# Side-chain swaps in a nanobody against chorismate mutase

The target was chorismate mutase from Methanomicrobia, possibly a single domain of it.

Target sequence: MSLEHIRMDIARVDDDIIRLLARRMELAELVLKEKKRLGLPINDDRQNALVLKRAMEKATELNVDTAAVREVFSILIRMSIDRQHEMSGEGNL

Starting nanobody, numbered sequentially like the target: QVQLQESGGGLVQAGGSLRLSCAASGSSVSSNVVTWYRQAPGKQREWVATMESNGIATYASSVEGRFTLSRDNAKNTVYLQMNSLKPEDTAVYYCNLLTRRGQYWGQGTQVTVSS

A model of the two together, with the target as the first chain:
């Protein structure tokens, strides 16, 4: 396989990553609607820790650097919380 | 300058216990995330346990129920209590501090569990 073909495959993977990020943000909006229905707070430290645990265990299973995956998922969690605050009118607290 | 010093490793018989320490300087364990990793020869580095800045502790399934994290903010130190040790727990254990500026690693401490 040529370097050019490998780079084209990487670009396709990157597109898929962005699409999944967009889907994850849509789900963050649905989570906010359900939290409002149940009277729950936006920030849920226990749930955030569980998300990170699952990500790090999956990274171990797939032989991906878990420390790097931890950083990525910390950003993803921040993005979701920020979006939920924006939709609620509270801003980034 | 952020520095981490692991200690408490050694040789122990299966079923025994050890307590690892990760002492930090130059940054606070209470405002950052402390993670223990381990690496056995010829294997990939494996996540063991994480102490979140807010004090929530999580564990890999392979150690849950046997290992316990604790934190002493006055000593700026995180501890990993390892009970019911098994030969497969044999590894170099590394402490990692994740800050806003990046990650910092200790030198590692060897844990050897004999049958």
């Amino acid at each position: 396989m040529s370097l050019e073909h490998i780079r084209m495959d990487i670009a396709r993977v990157d597109d898929d990553i962005i699409r999944l990020l967009a889907r994850r943000m849509e789900l963050a909006e649905l989570v906010l609607k359900e939290k409002k229905r149940l009277g729950l707070p936006i920030n849920d430290d226990r749930q955030n820790a569980l998300v990170l645990k699952r990500a790090m265990e999956k990274a171990t299973e797939l032989n991906v650097d878990t420390a790097a995956v931890r950083e990525v998922f910390s950003i993803l969690i921040r993005m979701s919380i920020d979006r939920q605050h924006e939709m609620s009118g509270e801003g980034n607290l | 300058q952020v520095q981490l010093q692991e200690s408490g490793g050694g040789l122990v018989q299966a079923g025994g216990s050890l307590r690892l320490s990760c002492a930090a300087s130059g940054s606070s364990v209470s405002s950052n995330v402390v993670t223990w990793y381990r690496q056995a020869p010829g294997k990939q580095r494996e996540w063991v346990a994480t102490m979140e800045s807010n004090g929530i502790a999580t564990y890999a399934s392979s150690v849950e129920g046997r290992f316990t994290l604790s934190r002493d903010n006055a000593k700026n130190t995180v501890y990993l209590q390892m009970n019911s040790l098994k030969p497969e727990d044999t590894a170099v254990y590394y402490c990692n501090l994740l800050t806003r500026r990046g990650q910092y690693w200790g030198q590692g401490t060897q844990v050897t569990v004999s049958s």

All structures and effects on binding were inferred from computer predictions, and none was measured.

## E52W/N54L

E52W/N54L gave a far worse predicted binder than the starting design, which remained the template, the best design so far. In the nanobody's CDR2 loop, E52 had formed a salt bridge with target R70, and N54 a hydrogen bond with target D45. The variant could not be placed reliably on the target. Hydrophobic side chains probably suited these charged partners poorly, although the paired swaps could not be judged separately.

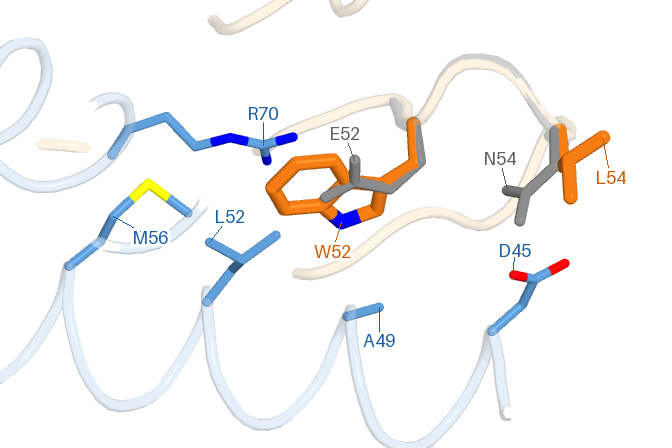
E52W/N54L laid onto the template's pose near target D45 and R70, with old side chains in gray, new ones in orange and target residues in blue. Each close-up shows one of several predicted models, with close polar atoms joined by dashes; the text counts only contacts that most of the models share.

## T50Q/T58I

With T50Q/T58I, the nanobody likely ranked below the template as a binder. Both positions lay in CDR2, where T50 had grazed target M56 and R70 and T58 had rested against target A49 and K53. The variant's binding mode was uncertain, so crowding by the larger side chains was only a possible explanation.

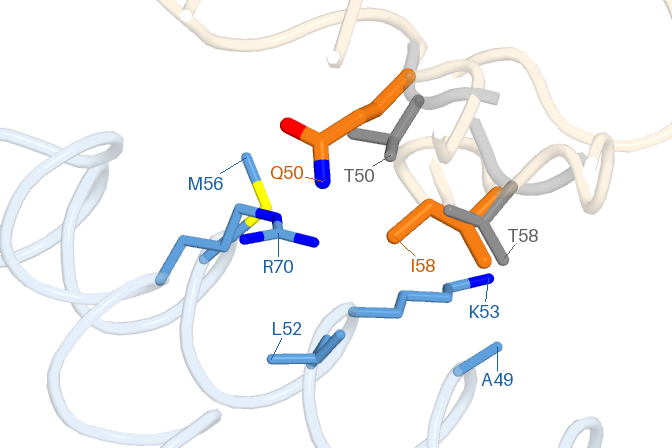
T50Q/T58I with target A49, L52, K53, M56 and R70.

## L98I/R101S

The predicted effect of L98I/R101S was to improve binding, and this CDR3 variant became the template. L98 had leaned on target E71, whereas I98 only brushed target R70. Neither residue at binder position 101 made a lasting contact.

The gains appeared in the framework, where Q44 met target V64 and R45 formed backbone hydrogen bonds with target T66. Meanwhile, binder V33 and T58 lost their packing against target R70 and A49, respectively. A small adjustment of the fit may have favored the framework, but neither swap could be credited alone.

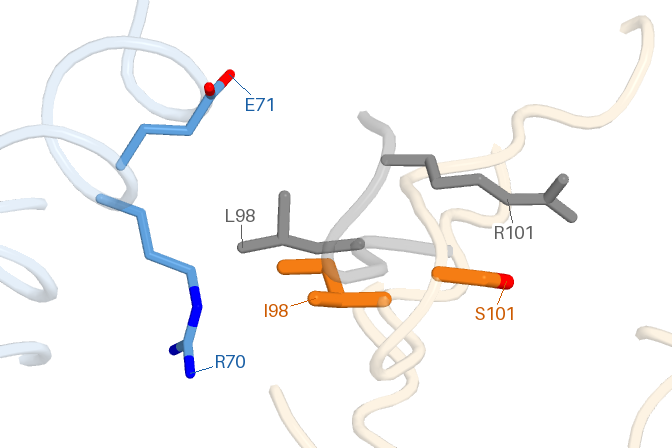
L98I/R101S with target R70 and E71.

## E52M/N54H

The E52M/N54H variant was predicted to be much weaker than the template and had no reliable pose. Binder E52 had touched target A49 and paired with R70, while binder N54 had hydrogen-bonded to target D45. Methionine could not supply a negative charge, and histidine would have presented its polar atoms in a different geometry. Either difference might have unsettled CDR2.

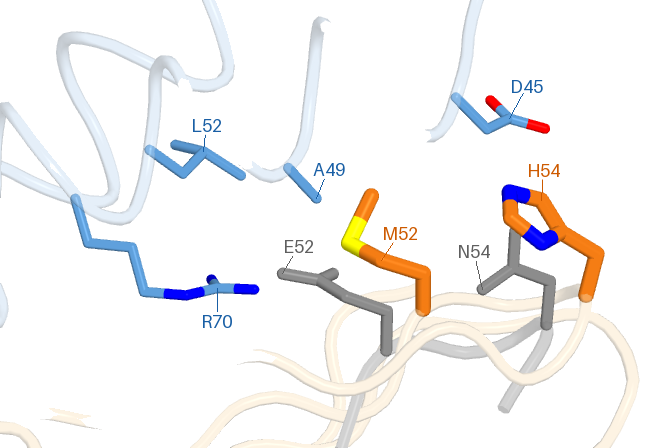
E52M/N54H with target D45, A49, L52 and R70.

## A57K/I98S

When the nanobody took on A57K/I98S, the result was a predicted improvement in binding, and both swaps were carried forward. A57 in CDR2 had lightly touched target R46, and I98 in CDR3 had done the same with target R70. Neither replacement kept a steady contact. Elsewhere, binder Q103 settled against target E71, while binder N54 lost its packing on target D45 but kept the hydrogen bond. These small changes did not clearly explain the gain.

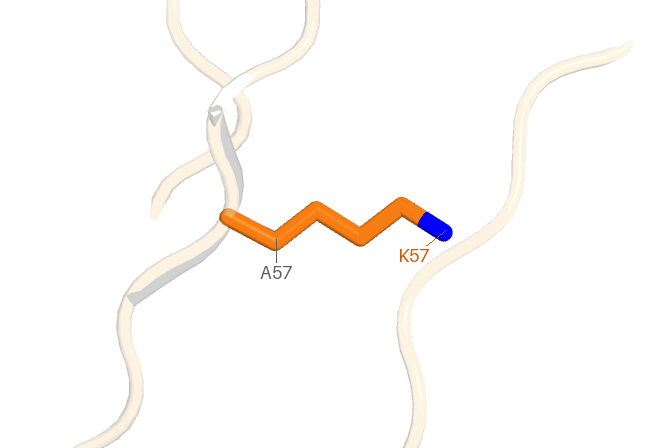
A57K, with no target residue near enough to be drawn.

## T50F

Once T50F was introduced, predicted binding weakened sharply. Threonine had scarcely reached target M56 and R70, but the phenylalanine ring pressed against target L52 and M56. Binder V33 and T58 also gained contacts. In the framework, however, Q44 lost its packing against target V64 and D65 and traded its backbone hydrogen bond to target N63 for a side-chain one. The ring seemed to have made local contacts at the expense of the wider fit.

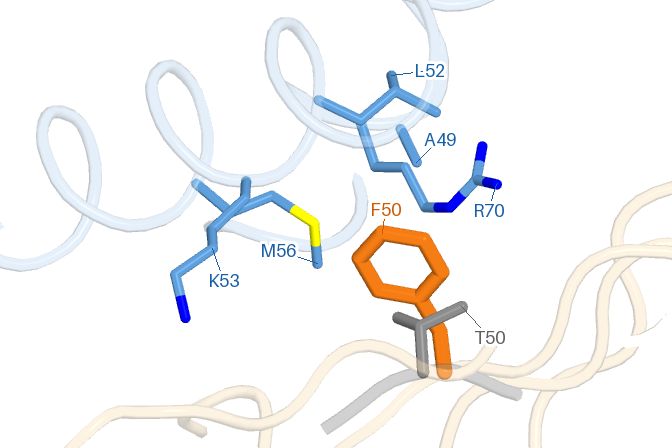
T50F with target A49, L52, K53, M56 and R70.

## T35Y/N54R

T35Y/N54R produced a much poorer predicted binder, with no dependable placement on the target. T35 in CDR1 had just reached target R70, and binder N54 had hydrogen-bonded to target D45. Arginine can pair with aspartate in principle, but it is far longer than asparagine, just as tyrosine is far bulkier than threonine. One or both may have failed to fit.

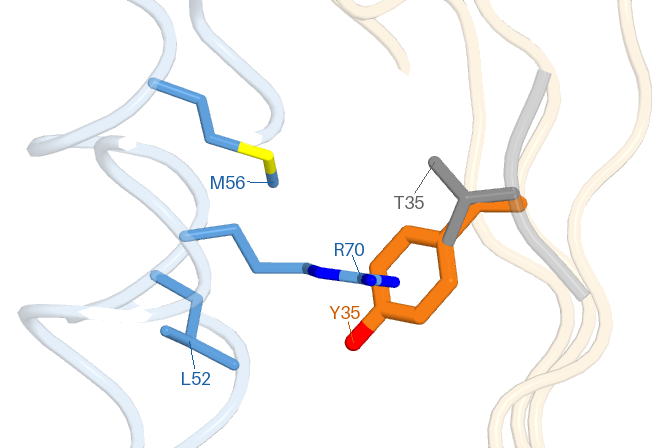
T35Y with target L52, M56 and R70.

## T50P

With T50P, the nanobody was expected to rank far below the template. The light contacts of T50 with target M56 and R70 gave way to an uncertain pose. Proline restricts the backbone and lacks an amide hydrogen, so it may have distorted the strand at the base of CDR2.

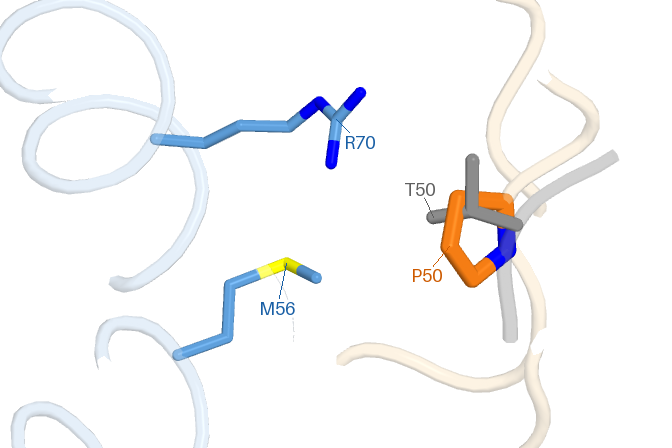
T50P with target M56 and R70.

## I56Y/T58L

The modelled effect of I56Y/T58L was to reduce binding. I56 in CDR2 had lain against target D45 and R46, whereas Y56 hydrogen-bonded to R46 and packed against R46 and A49. Binder L58 touched target A49, as T58 had in this template. Binder N54 lost its hydrogen bond to target D45, so the new bond brought no net benefit, though which swap was responsible remained unclear.

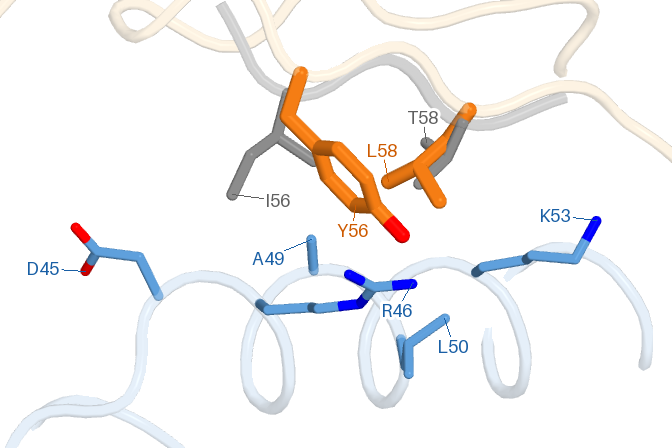
I56Y/T58L with target D45, R46, A49, L50 and K53.

## T50D/I56Q

The T50D/I56Q variant was by far a weaker predicted binder than the template. Binder D50 turned a glancing contact with target R70 into a salt bridge, but binder E52 lost its own bridge to that arginine. Binder Q56 only skimmed target R46, where isoleucine had covered both D45 and R46. The bond from binder N54 to target D45 and the contact of binder Q103 with target E71 also disappeared. The added carboxylate had apparently competed with an existing partner while the surrounding fit loosened.

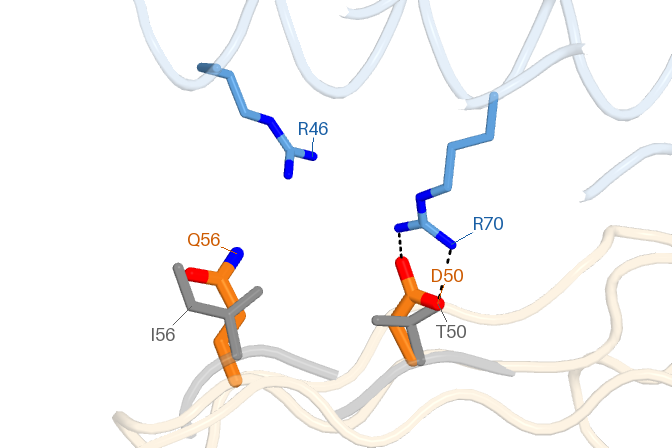
T50D/I56Q with target R46 and R70, the old binder laid onto the new pose.

## T35E/T50D

Taking on T35E/T50D led to a large predicted loss of binding. Both binder threonines had made faint contact with target R70, and T50 also with target M56. Acidic replacements might have seemed a good match for the arginine, yet no trustworthy pose emerged. Together with binder E52, they probably concentrated too much negative charge in a partly buried space.

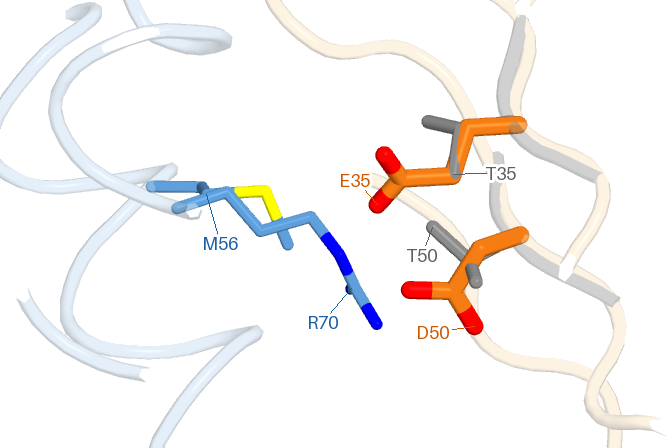
T35E/T50D laid onto the template's pose, with target M56 and R70.

## E52R/Y59E

After E52R/Y59E was introduced into CDR2, predicted binding fell steeply and the pose became unreliable. The first swap put a positive charge where glutamate had paired with target R70, making repulsion a plausible cause. Binder Y59 had bonded to target K53 through its backbone, which glutamate could in principle also do, so the part played by the second swap was unknown.

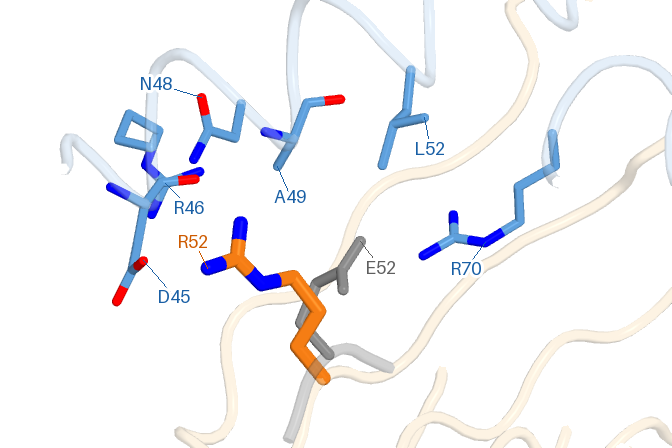
E52R laid onto the template's pose, with target D45, R46, A49, L52 and R70.

## T50V/N54L

T50V/N54L made a far worse predicted binder. Binder V50 sat more firmly against target M56 than threonine had, and binder L54 touched target D45 but could not replace asparagine's hydrogen bond. The pose shifted, and framework Q44 lost contacts with target N63, V64 and D65. Because valine is about the size of threonine, bulk alone was unlikely to explain every loss involving position 50. The hydroxyl may have mattered, although N54L confounded the comparison.

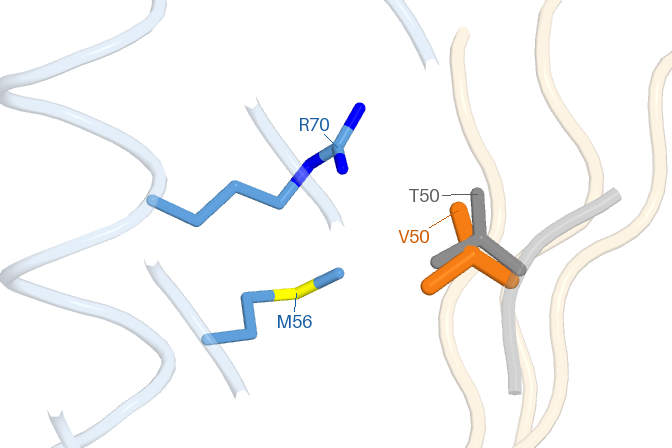
T50V with target M56 and R70.

## I56W

With I56W, the nanobody likely ranked alongside the template, which was retained. Tryptophan covered target D45 and R46 as isoleucine had, while binder N54 lost its hydrogen bond to D45. The position evidently had room for a large ring, and that hydrogen bond appeared dispensable in this setting.

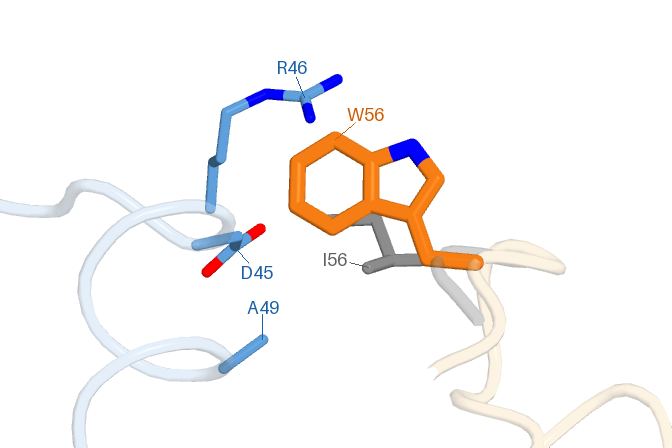
I56W with target D45, R46 and A49.

## K57I

What K57I did to predicted binding was improve it, and the variant became the template. Lysine had made no steady contact, whereas isoleucine brushed target R46, and binder N54 regained its packing against target D45. The branched side chain may have steadied CDR2, or removing a positive charge near R46 may have helped. The earlier gain with A57K/I98S therefore need not have come from lysine.

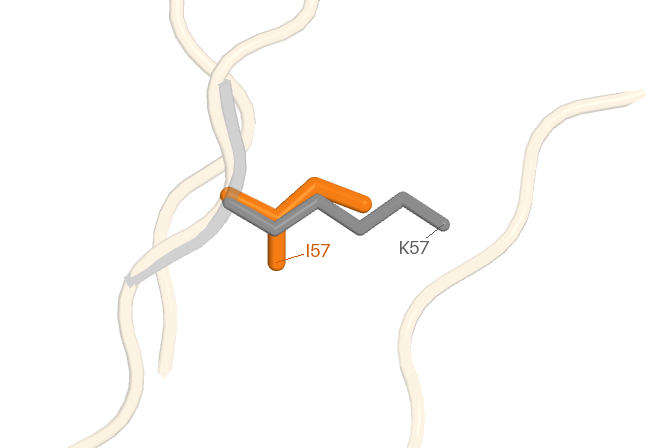
K57I, with no target residue close enough to be shown.

## T35L

The T35L variant was predicted to be neither stronger nor weaker than the template and was not kept. Leucine lay against target R70, which threonine had hardly reached. However, binder E52 lost its salt bridge to R70, and binder N54 its packing against target D45. The new nonpolar contact may have roughly offset these losses.

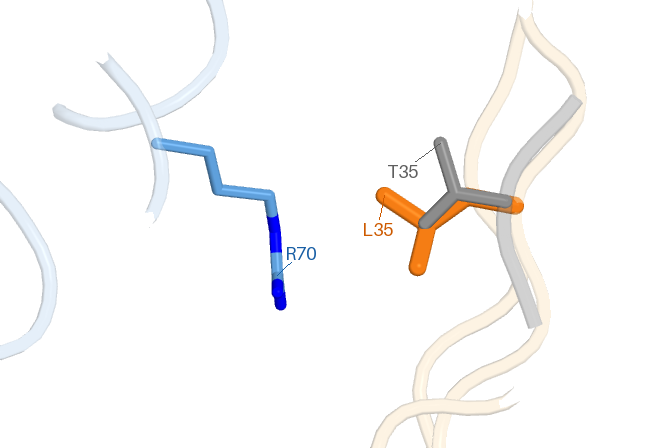
T35L with target R70.

## E52W

When the nanobody took on E52W alone, the result was a large loss of predicted binding. Tryptophan nestled against target A49 and L52 in place of the salt bridge with R70, which now hydrogen-bonded to binder T35. Binder N54 and Q103 lost their packing against target D45 and E71, respectively. Since T35L had lost the same bridge without penalty, the cost probably also reflected how a bulky replacement disturbed neighboring contacts.

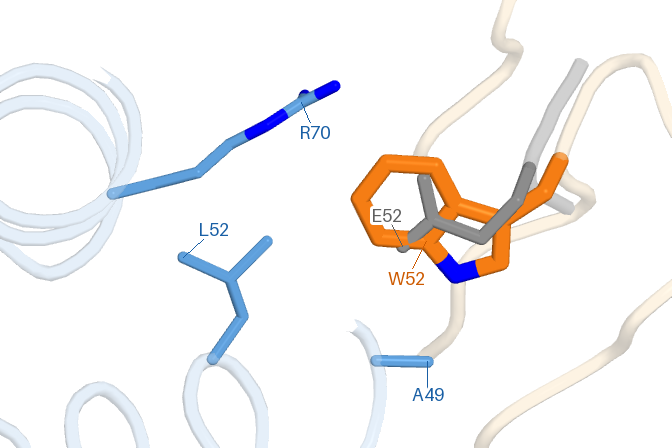
E52W with target A49, L52 and R70.

## The final design

The best design was the K57I variant, which differed from the start by A57I/L98S/R101S. It was predicted to bind far better than the starting nanobody, and its interface was modelled with confidence.

Final sequence: QVQLQESGGGLVQAGGSLRLSCAASGSSVSSNVVTWYRQAPGKQREWVATMESNGIITYASSVEGRFTLSRDNAKNTVYLQMNSLKPEDTAVYYCNLSTRSGQYWGQGTQVTVSS

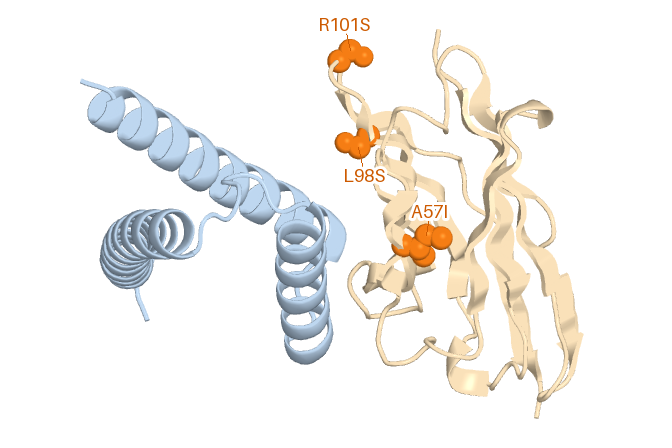
The final complex, with the target in pale blue, the binder in pale orange and side chains that differ from the start as orange spheres.

## What the predictions favored

The framework carried much of the interface, although its contact residues were never swapped. Binder Q44 and R45 held the target from N63 to T66, aided by a salt bridge from R45 to D65. The aromatic W47 lay across target K53, M56, E57 and T66, while binder Y37 and W105 met target A67. Binder S61 hydrogen-bonded to target E57, and binder E64 paired with target K53.

In CDR2, the predictions favored glutamate at 52 opposite target R70, threonine at 50, and a hydrophobic residue at 56 over target D45 and R46. Isoleucine was preferred to lysine at 57. Asparagine at 54 and threonine at 58 seemed worth keeping, though they were only replaced in paired swaps. CDR3 accommodated small serines at 98 and 101, with Q103 against target E71.

The changes to avoid were replacing binder T50 or E52, crowding extra acidic groups around target R70, and adding local contacts that pulled the framework away from the target's N63 to D65 loop.